How does a small helical protein grip a greasy patch that is ringed with charge? The site considered here, on ATP synthase subunit delta from Streptococcus, sets leucines, a methionine and two aromatic rings among acidic and other polar side chains. A binder has to cover the nonpolar surface while accommodating its polar border.

Target sequence: MTNLIEQYAKALTAVAMENDCVETIDQEVSSLLQLMRDNKMADYLSSLAFSQEDKAGLVRLLQESSSAYLKNFLEVILQNKREAYLLPILEMVLERLARARQVFDVSVISASPLSASQKENMLRVAREKFAIDTRQLIETIDPTLIGGFVLKANNQIIDTSIRRQLQDFKTNLK

Starting design, a 71-residue minibinder: DDDDDEDAKQRLSFYLFVSRLLRRRFPGNEKLMRKFKKAFLKAYEKHPNDQLKYMRDGLAAYKELAKEAEQ

This is the structural model for those sequences.
Amino acid sequence: MTNLIEQYAKALTAVAMENDCVETIDQEVSSLLQLMRDNKMADYLSSLAFSQEDKAGLVRLLQESSSAYLKNFLEVILQNKREAYLLPILEMVLERLARARQVFDVSVISASPLSASQKENMLRVAREKFAIDTRQLIETIDPTLIGGFVLKANNQIIDTSIRRQLQDFKTNLK
Amino acid sequence: DDDDDEDAKQRLSFYLFVSRLLRRRFPGNEKLMRKFKKAFLKAYEKHPNDQLKYMRDGLAAYKELAKEAEQ
Repeated sequence: MTNLIEQYAKALTAVAMENDCVETIDQEVSSLLQLMRDNKMADYLSSLAFSQEDKAGLVRLLQESSSAYLKNFLEVILQNKREAYLLPILEMVLERLARARQVFDVSVISASPLSASQKENMLRVAREKFAIDTRQLIETIDPTLIGGFVLKANNQIIDTSIRRQLQDFKTNLK
Repeated sequence: DDDDDEDAKQRLSFYLFVSRLLRRRFPGNEKLMRKFKKAFLKAYEKHPNDQLKYMRDGLAAYKELAKEAEQ
């Protein structure tokens, strides 16, 4: 029971982090939990008085207000007949997302040294684009980039380097 | 006292949620919304003290009315 709840919660949390949609999933799951609590939907989904078709109807109604990742997740829950655990699974998703909001070091690679104001801008970009909190910027200078920058944190990357653009151009020439 | 208020809030909360979904799927279909309101009022009158059966009947009404509206 507990291991099953954790397995599902870990899966959705991982999808949210891998696809850079932690805030979207957090907001949707929070809204869904409020709706479920307000209407005793956990009691509905765990009741022996209602058929699987009745419970599927509720879960699919919830899907209609959900974005693609949460919609798919809810359908997986339904197909595996785990709807009775939906409330505690979603509660653990929020708990795991809160813990996953760790402070990250941000790596930047640039052709030339960045000014103090440019470094702060890179941290802001990393916070916004990677959906993370940041601790410090780790700067590496690589003149072979020619220009632009490569920003890395939390297994995510933004690469605007001129070297990358030239490589892409060569590919298009055959 | 507070229990009565919470029951009314629950019934209204579920009705408004499903209503919003119907309006999004079938915008401007006021005949549908009137049928939906009647169905939910009937579900409430049938199950005045049972939120779960109220929701089940409301979901059944949603499914039937949505199917009818798609033709």

All structures and binding outcomes here come from computation, not measurement. The binder meets the target with its first and third helices, and each trial modifies the incumbent, the best design so far.

Problem. What happens when the starting design receives S13D and F17L in helix 1, with M55E in helix 3?

Solution. The variant underperforms by a wide margin in silico, and the starting design stays. Binder Ser13 originally hydrogen-bonds to target Asn39, Phe17 rests against target Leu35, Leu61, Leu62 and Ser65, and Met55 lies against target Asn39 and Tyr44. The variant has no reliable predicted pose. Burying two carboxylates while shrinking a hydrophobic side chain could be costly, but the effects cannot be separated.

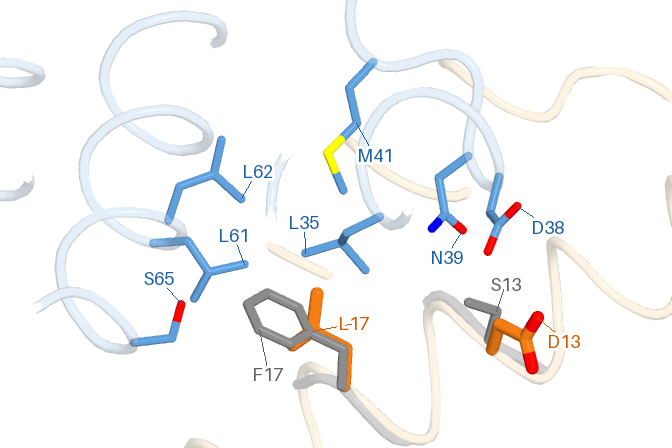
F17L and S13D laid onto the earlier pose, with old side chains gray, new ones orange, and target residues, including Asn39 and Leu61, blue. In every panel, a dashed line is a polar contact in that particular model; the text counts only contacts that most of the models share.

Problem. How do D7N and F17Y in helix 1 fare together with E30K in helix 2?

Solution. This design outperforms the start in silico and becomes the incumbent, carrying all three substitutions forward. Binder Tyr17 keeps the phenylalanine's packing against target Leu35, Leu61, Leu62 and Ser65, and adds hydrogen bonds to Ser65 and the Leu61 backbone. A ring tipped with a hydroxyl suits a greasy surface with a polar edge. That is the likeliest explanation, since binder positions 7 and 30 make no lasting contact, although F17Y is not tested alone.

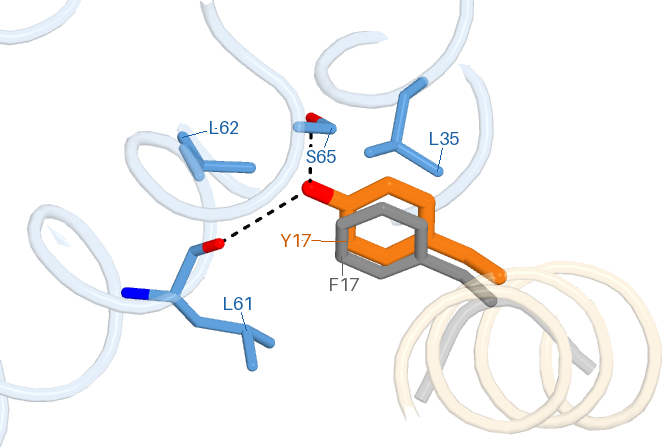
F17Y beside target Leu35, Leu61, Leu62 and Ser65.

Problem. What follows from Q10S in helix 1 and L52E in helix 3?

Solution. The pair greatly underperforms the incumbent in silico and is dropped. Binder Ser10 retains the glutamine's hydrogen bond to the backbone of target Asp38. Binder Leu52 sits against target Lys40, Asp43, Tyr44 and Phe50. Glutamate there gains a hydrogen bond to the Tyr44 backbone, but loses Lys40 and brings its negative charge close to Asp43. Repulsion probably outweighs the new bond.

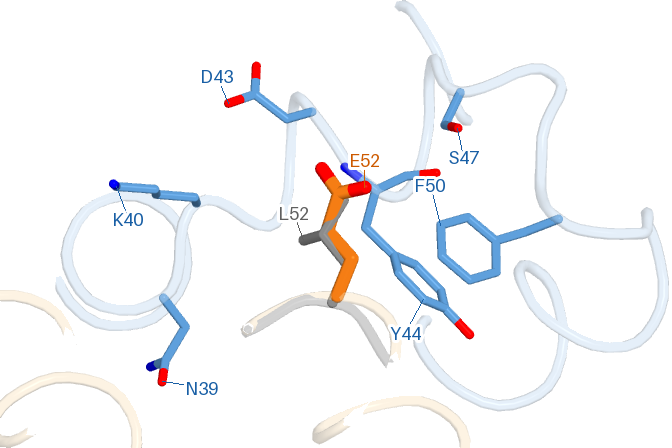
L52E among target Lys40, Asp43, Tyr44 and Phe50.

Problem. How does the design respond to F14Y and L21Q, both in helix 1?

Solution. It underperforms in silico, so the incumbent stands. Binder Phe14 contacts target Asn39, Met41 and Leu61, and its backbone hydrogen-bonds to Asn39; tyrosine keeps only Met41. Binder Leu21 lies against target Leu61, Glu64 and Ser65, whereas glutamine packs only against Leu61 and hydrogen-bonds to its backbone and to Ser65. Binder Tyr17 loses its bonds to those same partners, and Gln10 loses its bond to target Asp38. The new hydrogen bonds thus appear merely to replace existing ones.

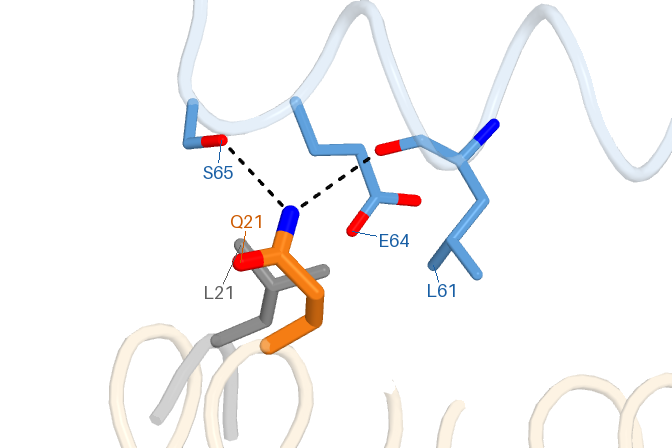
L21Q next to target Leu61, Glu64 and Ser65.

Problem. What is the effect of F14S combined with R56Y in helix 3?

Solution. In silico the variant severely underperforms, and it is set aside. No dependable pose emerges. Serine removes the binder ring that covers target Met41 and Leu61, while tyrosine replaces the flexible, positive Arg56 lying along target Tyr44, Phe50 and Asp54. Either loss could matter.

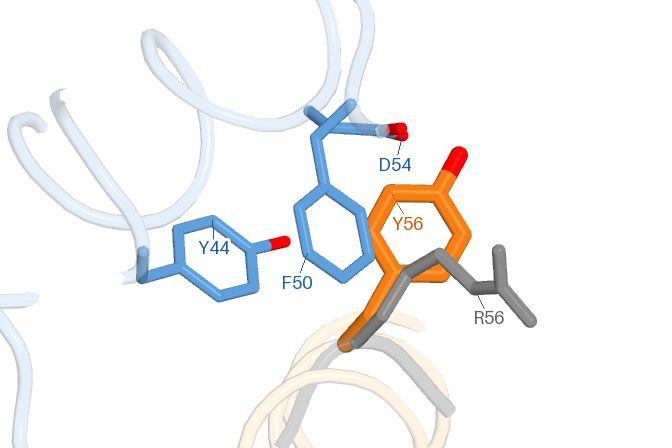
R56Y superimposed on the earlier pose, with target Tyr44, Phe50 and Asp54.

Problem. Where do S13V, F14I and L52S leave the design?

Solution. It underperforms heavily in silico, and none of the three is kept. The variant cannot be placed on the target with confidence. Valine lacks the hydroxyl that binder Ser13 offers target Asn39, isoleucine is shaped differently from the flat ring of Phe14, and serine is probably too small to replace Leu52 against target Tyr44 and Phe50.

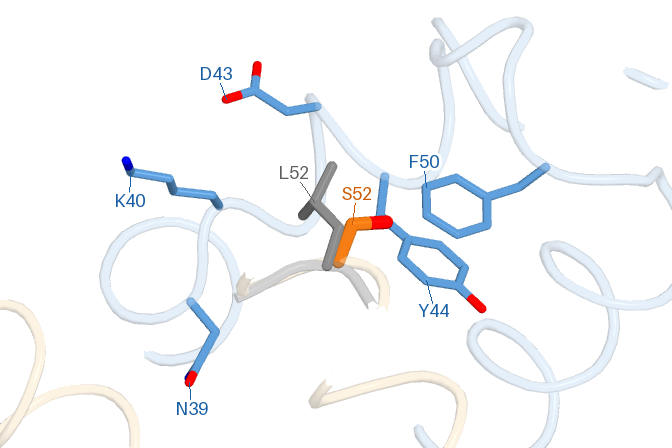
L52S laid onto the earlier pose near target Asp43, Tyr44 and Phe50.

Problem. What comes of K38R in helix 2 and L59V in helix 3?

Solution. The result outperforms the incumbent in silico and replaces it, so both substitutions carry forward. Binder Leu59 touches target Gly57, Leu58 and Leu61, while valine touches only the first two. Binder position 38 has no persistent contact before or after. A shorter side chain might let the helices settle together more comfortably, but the contacts do not explain the gain, and neither substitution is isolated.

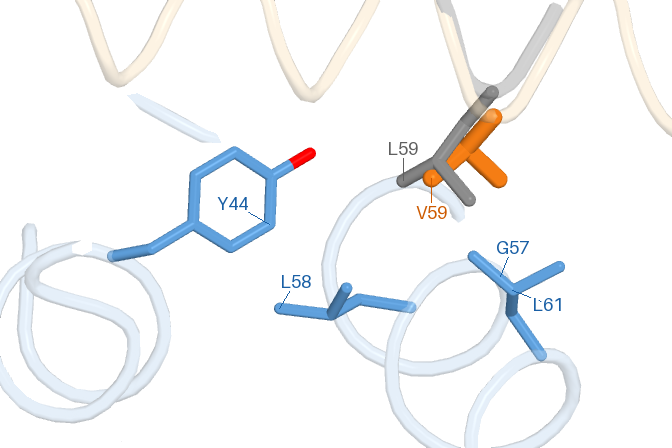
L59V facing target Gly57, Leu58 and Leu61.

Problem. How do L52F and Y62H, both in helix 3, compare with this incumbent?

Solution. They perform about equally in silico and are not adopted. Binder Phe52 meets the same target residues as leucine: Lys40, Asp43, Tyr44 and Phe50. Binder His62 keeps the tyrosine's contact with target Leu61 but gives up target Glu64. Position 52 seems to accept a larger hydrophobic group, unless the two changes offset each other.

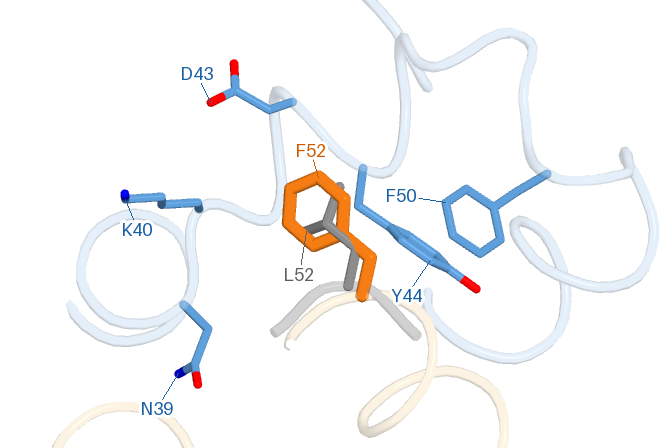
L52F with target Lys40, Asp43, Tyr44 and Phe50.

Problem. Suppose the binder takes Q10A, plus K53L and E64K in helix 3. What results?

Solution. Performance in silico is essentially unchanged, and the incumbent remains. Binder Ala10 loses the hydrogen bond to the target Asp38 backbone and only grazes Asp38 and Asn39. Binder Leu53 contacts target Phe50 as lysine does, suggesting that a stretch of hydrocarbon is enough there. The binder's own position 64 makes no stable contact.

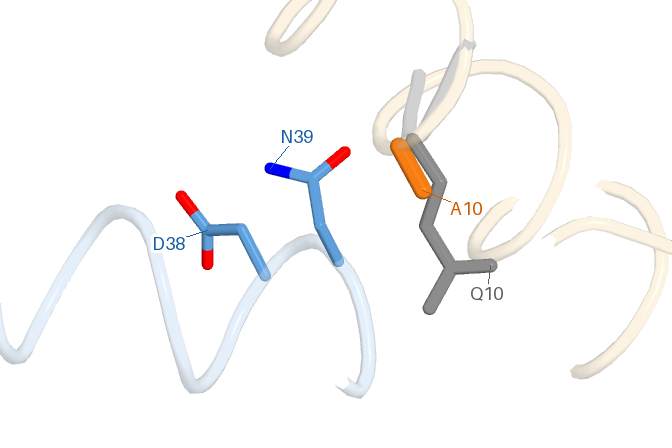
Q10A near target Asp38 and Asn39, with the old binder laid onto the new pose.

Problem. What does the reversion Y17F do alongside L52D?

Solution. The combination underperforms sharply in silico and is discarded. Binder Phe17 keeps the ring's packing but cannot hydrogen-bond to target Ser65. Of the leucine's four target partners, binder Asp52 retains only Phe50. Links elsewhere also vanish: binder Gln10 to target Asp38, binder Gln51 to target Asn39, and the salt bridge from binder Arg25 to target Glu64. As with L52E, an acid seems ill suited to position 52, though the reversion may share the cost.

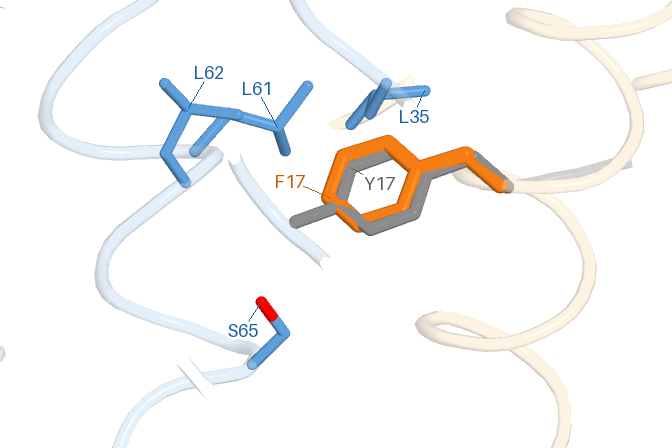
Y17F against target Leu35, Leu61, Leu62 and Ser65.

Problem. How does a trial of D5E, Q10A and L22F, all in helix 1, turn out?

Solution. It roughly ties the incumbent in silico, and nothing is carried forward. Binder positions 5 and 22 have no regular target partner, and Ala10 again forfeits the bond to target Asp38. Packing shifts nearby: target Leu61 loses binder Phe14 and Tyr17 but gains Val18, while Phe14 picks up target Asn39. These changes may balance out.

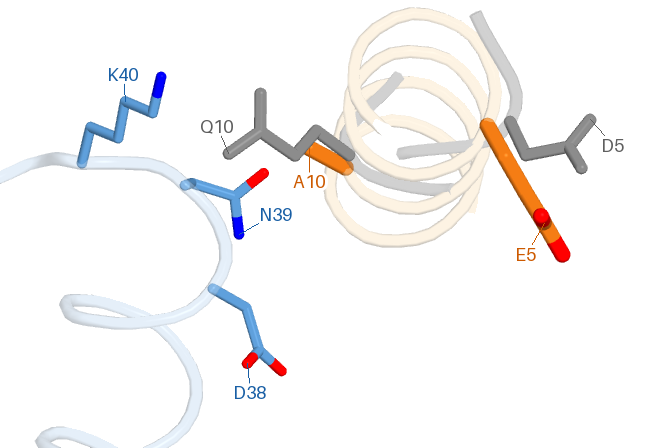
Q10A and D5E, shown with target Asp38, Asn39 and Lys40.

Problem. What if Q10A is paired with the neighbouring K9R?

Solution. The variant comes out about level in silico, leaving the incumbent in place. Neither lysine nor arginine at binder position 9 engages the target steadily. Ala10 only brushes target Asp38 and Asn39, and binder Phe14 gains packing against Asn39. The glutamine's hydrogen bond may be worth little because water can satisfy the same groups.

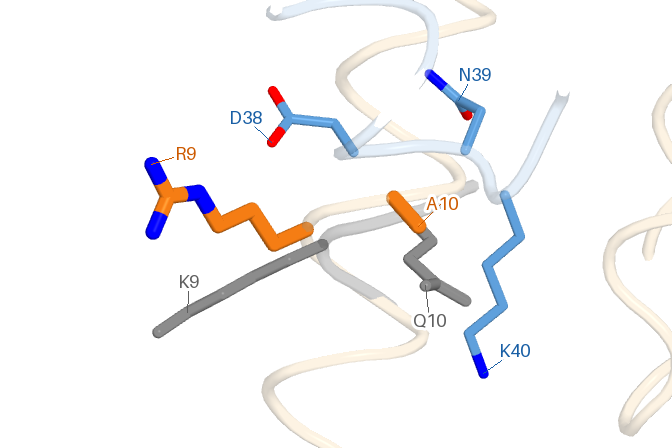
Q10A and K9R, with target Asp38, Asn39 and Lys40.

Problem. What is predicted for F14S, L21F and R56S together?

Solution. They underperform by a large margin in silico and are rejected. With no trustworthy pose, only the old contacts offer clues. The serines remove binder bulk from two patches, target Met41 and Leu61 at one and target Tyr44, Phe50 and Asp54 at the other. Phenylalanine may also fit poorly where binder Leu21 meets target Leu61, Glu64 and Ser65.

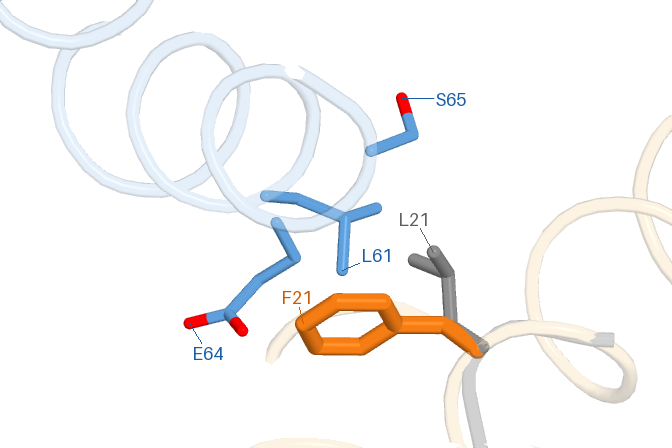
L21F overlaid on the earlier pose beside target Leu61, Glu64 and Ser65.

Problem. How does the binder fare with Q10S, S13A and R56N?

Solution. This variant underperforms in silico, and the incumbent is retained. Binder Ser10 preserves the bond to the target Asp38 backbone, but Ala13 loses the serine's bond to target Asn39. Binder Asn56 still contacts target Tyr44 and Phe50 and adds a hydrogen bond to Tyr44, yet it no longer reaches Asp54. The missing hydroxyl at 13 and the shorter, neutral side chain at 56 are both plausible causes.

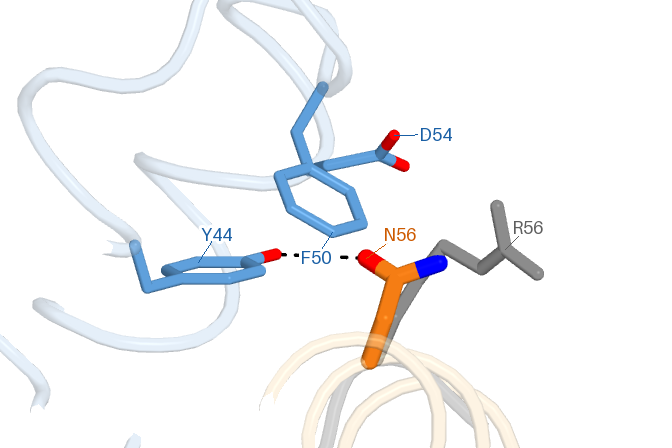
R56N with target Tyr44, Phe50 and Asp54.

Problem. What do V18P and L21K in helix 1 do in combination with M55F?

Solution. The design drastically underperforms in silico and goes no further. Its placement on the target is uncertain. Binder Val18 only skims target Leu61, but proline lacks the backbone NH that a helix relies on and may distort this one. Lysine puts a charge where binder Leu21 covers target Leu61, and a rigid ring may not fit where flexible Met55 lies among target Asn39, Met41 and Tyr44.

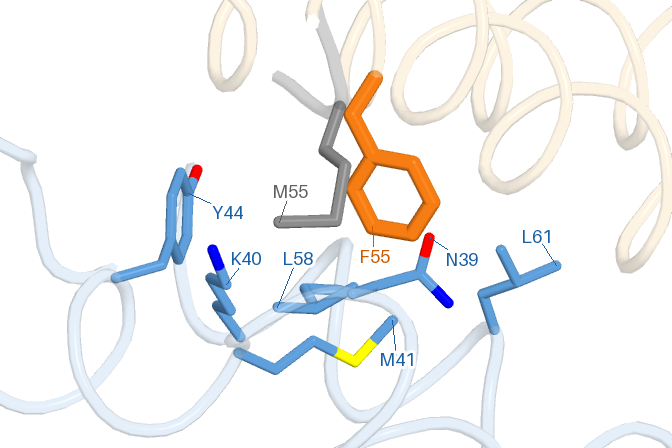
M55F amid target Asn39, Met41, Tyr44 and Leu58.

Problem. What is the outcome of F14W, R56Q and Y62R?

Solution. In silico this set also underperforms greatly, so the incumbent holds. No convincing complex is predicted. Tryptophan may be too large for the place of binder Phe14 beside target Met41 and Leu61. Glutamine removes the positive charge near target Asp54, and arginine replaces the binder Tyr62 ring that lies against target Leu61 and Glu64. Their separate contributions are unknown.

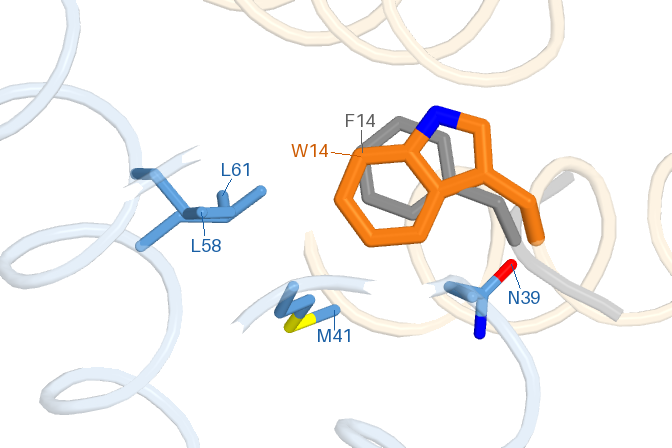
F14W near target Asn39, Met41, Leu58 and Leu61.

Problem. How does D1S, in the loop at the binder's amino terminus, combine with Q10A?

Solution. The pair makes no appreciable difference in silico and is not kept. Binder position 1 has no sustained contact in either form. Ala10 once more trades the bond to target Asp38 for a glancing touch, while binder Phe14 adds packing against target Asn39. Four similar outcomes with different companions suggest that Gln10 is dispensable.

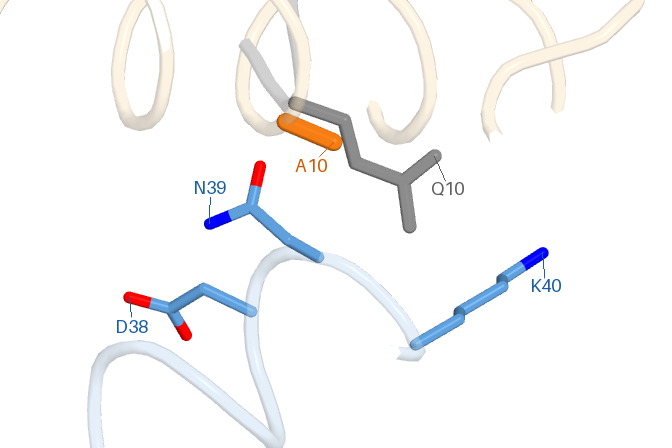
Q10A beside target Asp38, Asn39 and Lys40.

Problem. What happens with R25K in helix 1 and K67A in helix 3?

Solution. The variant approximately matches the incumbent in silico and does not displace it. Binder Lys25 forms a salt bridge to target Glu64 just as arginine does, so either positive side chain appears to serve. Binder position 67 has no consistent target contact before or after.

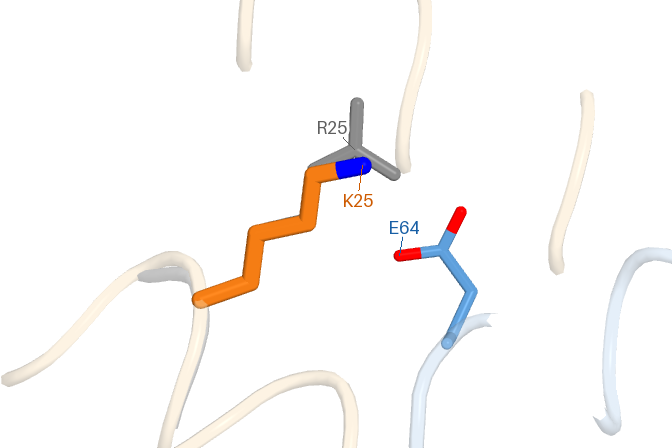
R25K opposite target Glu64.

The best design overall carries D7N, F17Y, E30K, K38R and L59V. It outperforms the start in silico, and its interface is predicted with confidence.

Final sequence: DDDDDENAKQRLSFYLYVSRLLRRRFPGNKKLMRKFKRAFLKAYEKHPNDQLKYMRDGVAAYKELAKEAEQ

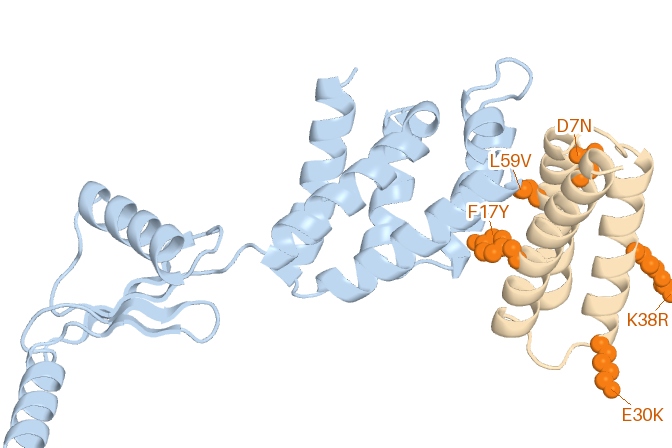
The final complex, with the target pale blue, the binder pale orange and side chains that differ from the start as orange spheres.

The predictions favor a binder that covers this target's hydrophobic surface with two helices and meets its polar border with matching groups. Because every trial combines substitutions, preferences at single positions are inferences. On binder helix 1, they point to phenylalanine at 14 against target Met41 and Leu61, tyrosine at 17 to cover the target's leucines and hydrogen-bond to Ser65, and leucine at 21. Binder Ser13 supplies a small hydroxyl for target Asn39, and either arginine or lysine at 25 pairs with target Glu64.

On binder helix 3, the predictions favor leucine or phenylalanine at 52 over target Tyr44 and Phe50, flexible methionine at 55, a long, positive arginine at 56 reaching target Asp54, and compact valine at 59 opposite target Gly57. Binder positions 10 and 53 look tolerant, and 62 appears to accept histidine as well as tyrosine. The changes to avoid are acids at 13, 52 or 55, small polar replacements at 14, 52 or 56, proline within helix 1, and new hydrogen bonds that come at the expense of existing bonds or packing.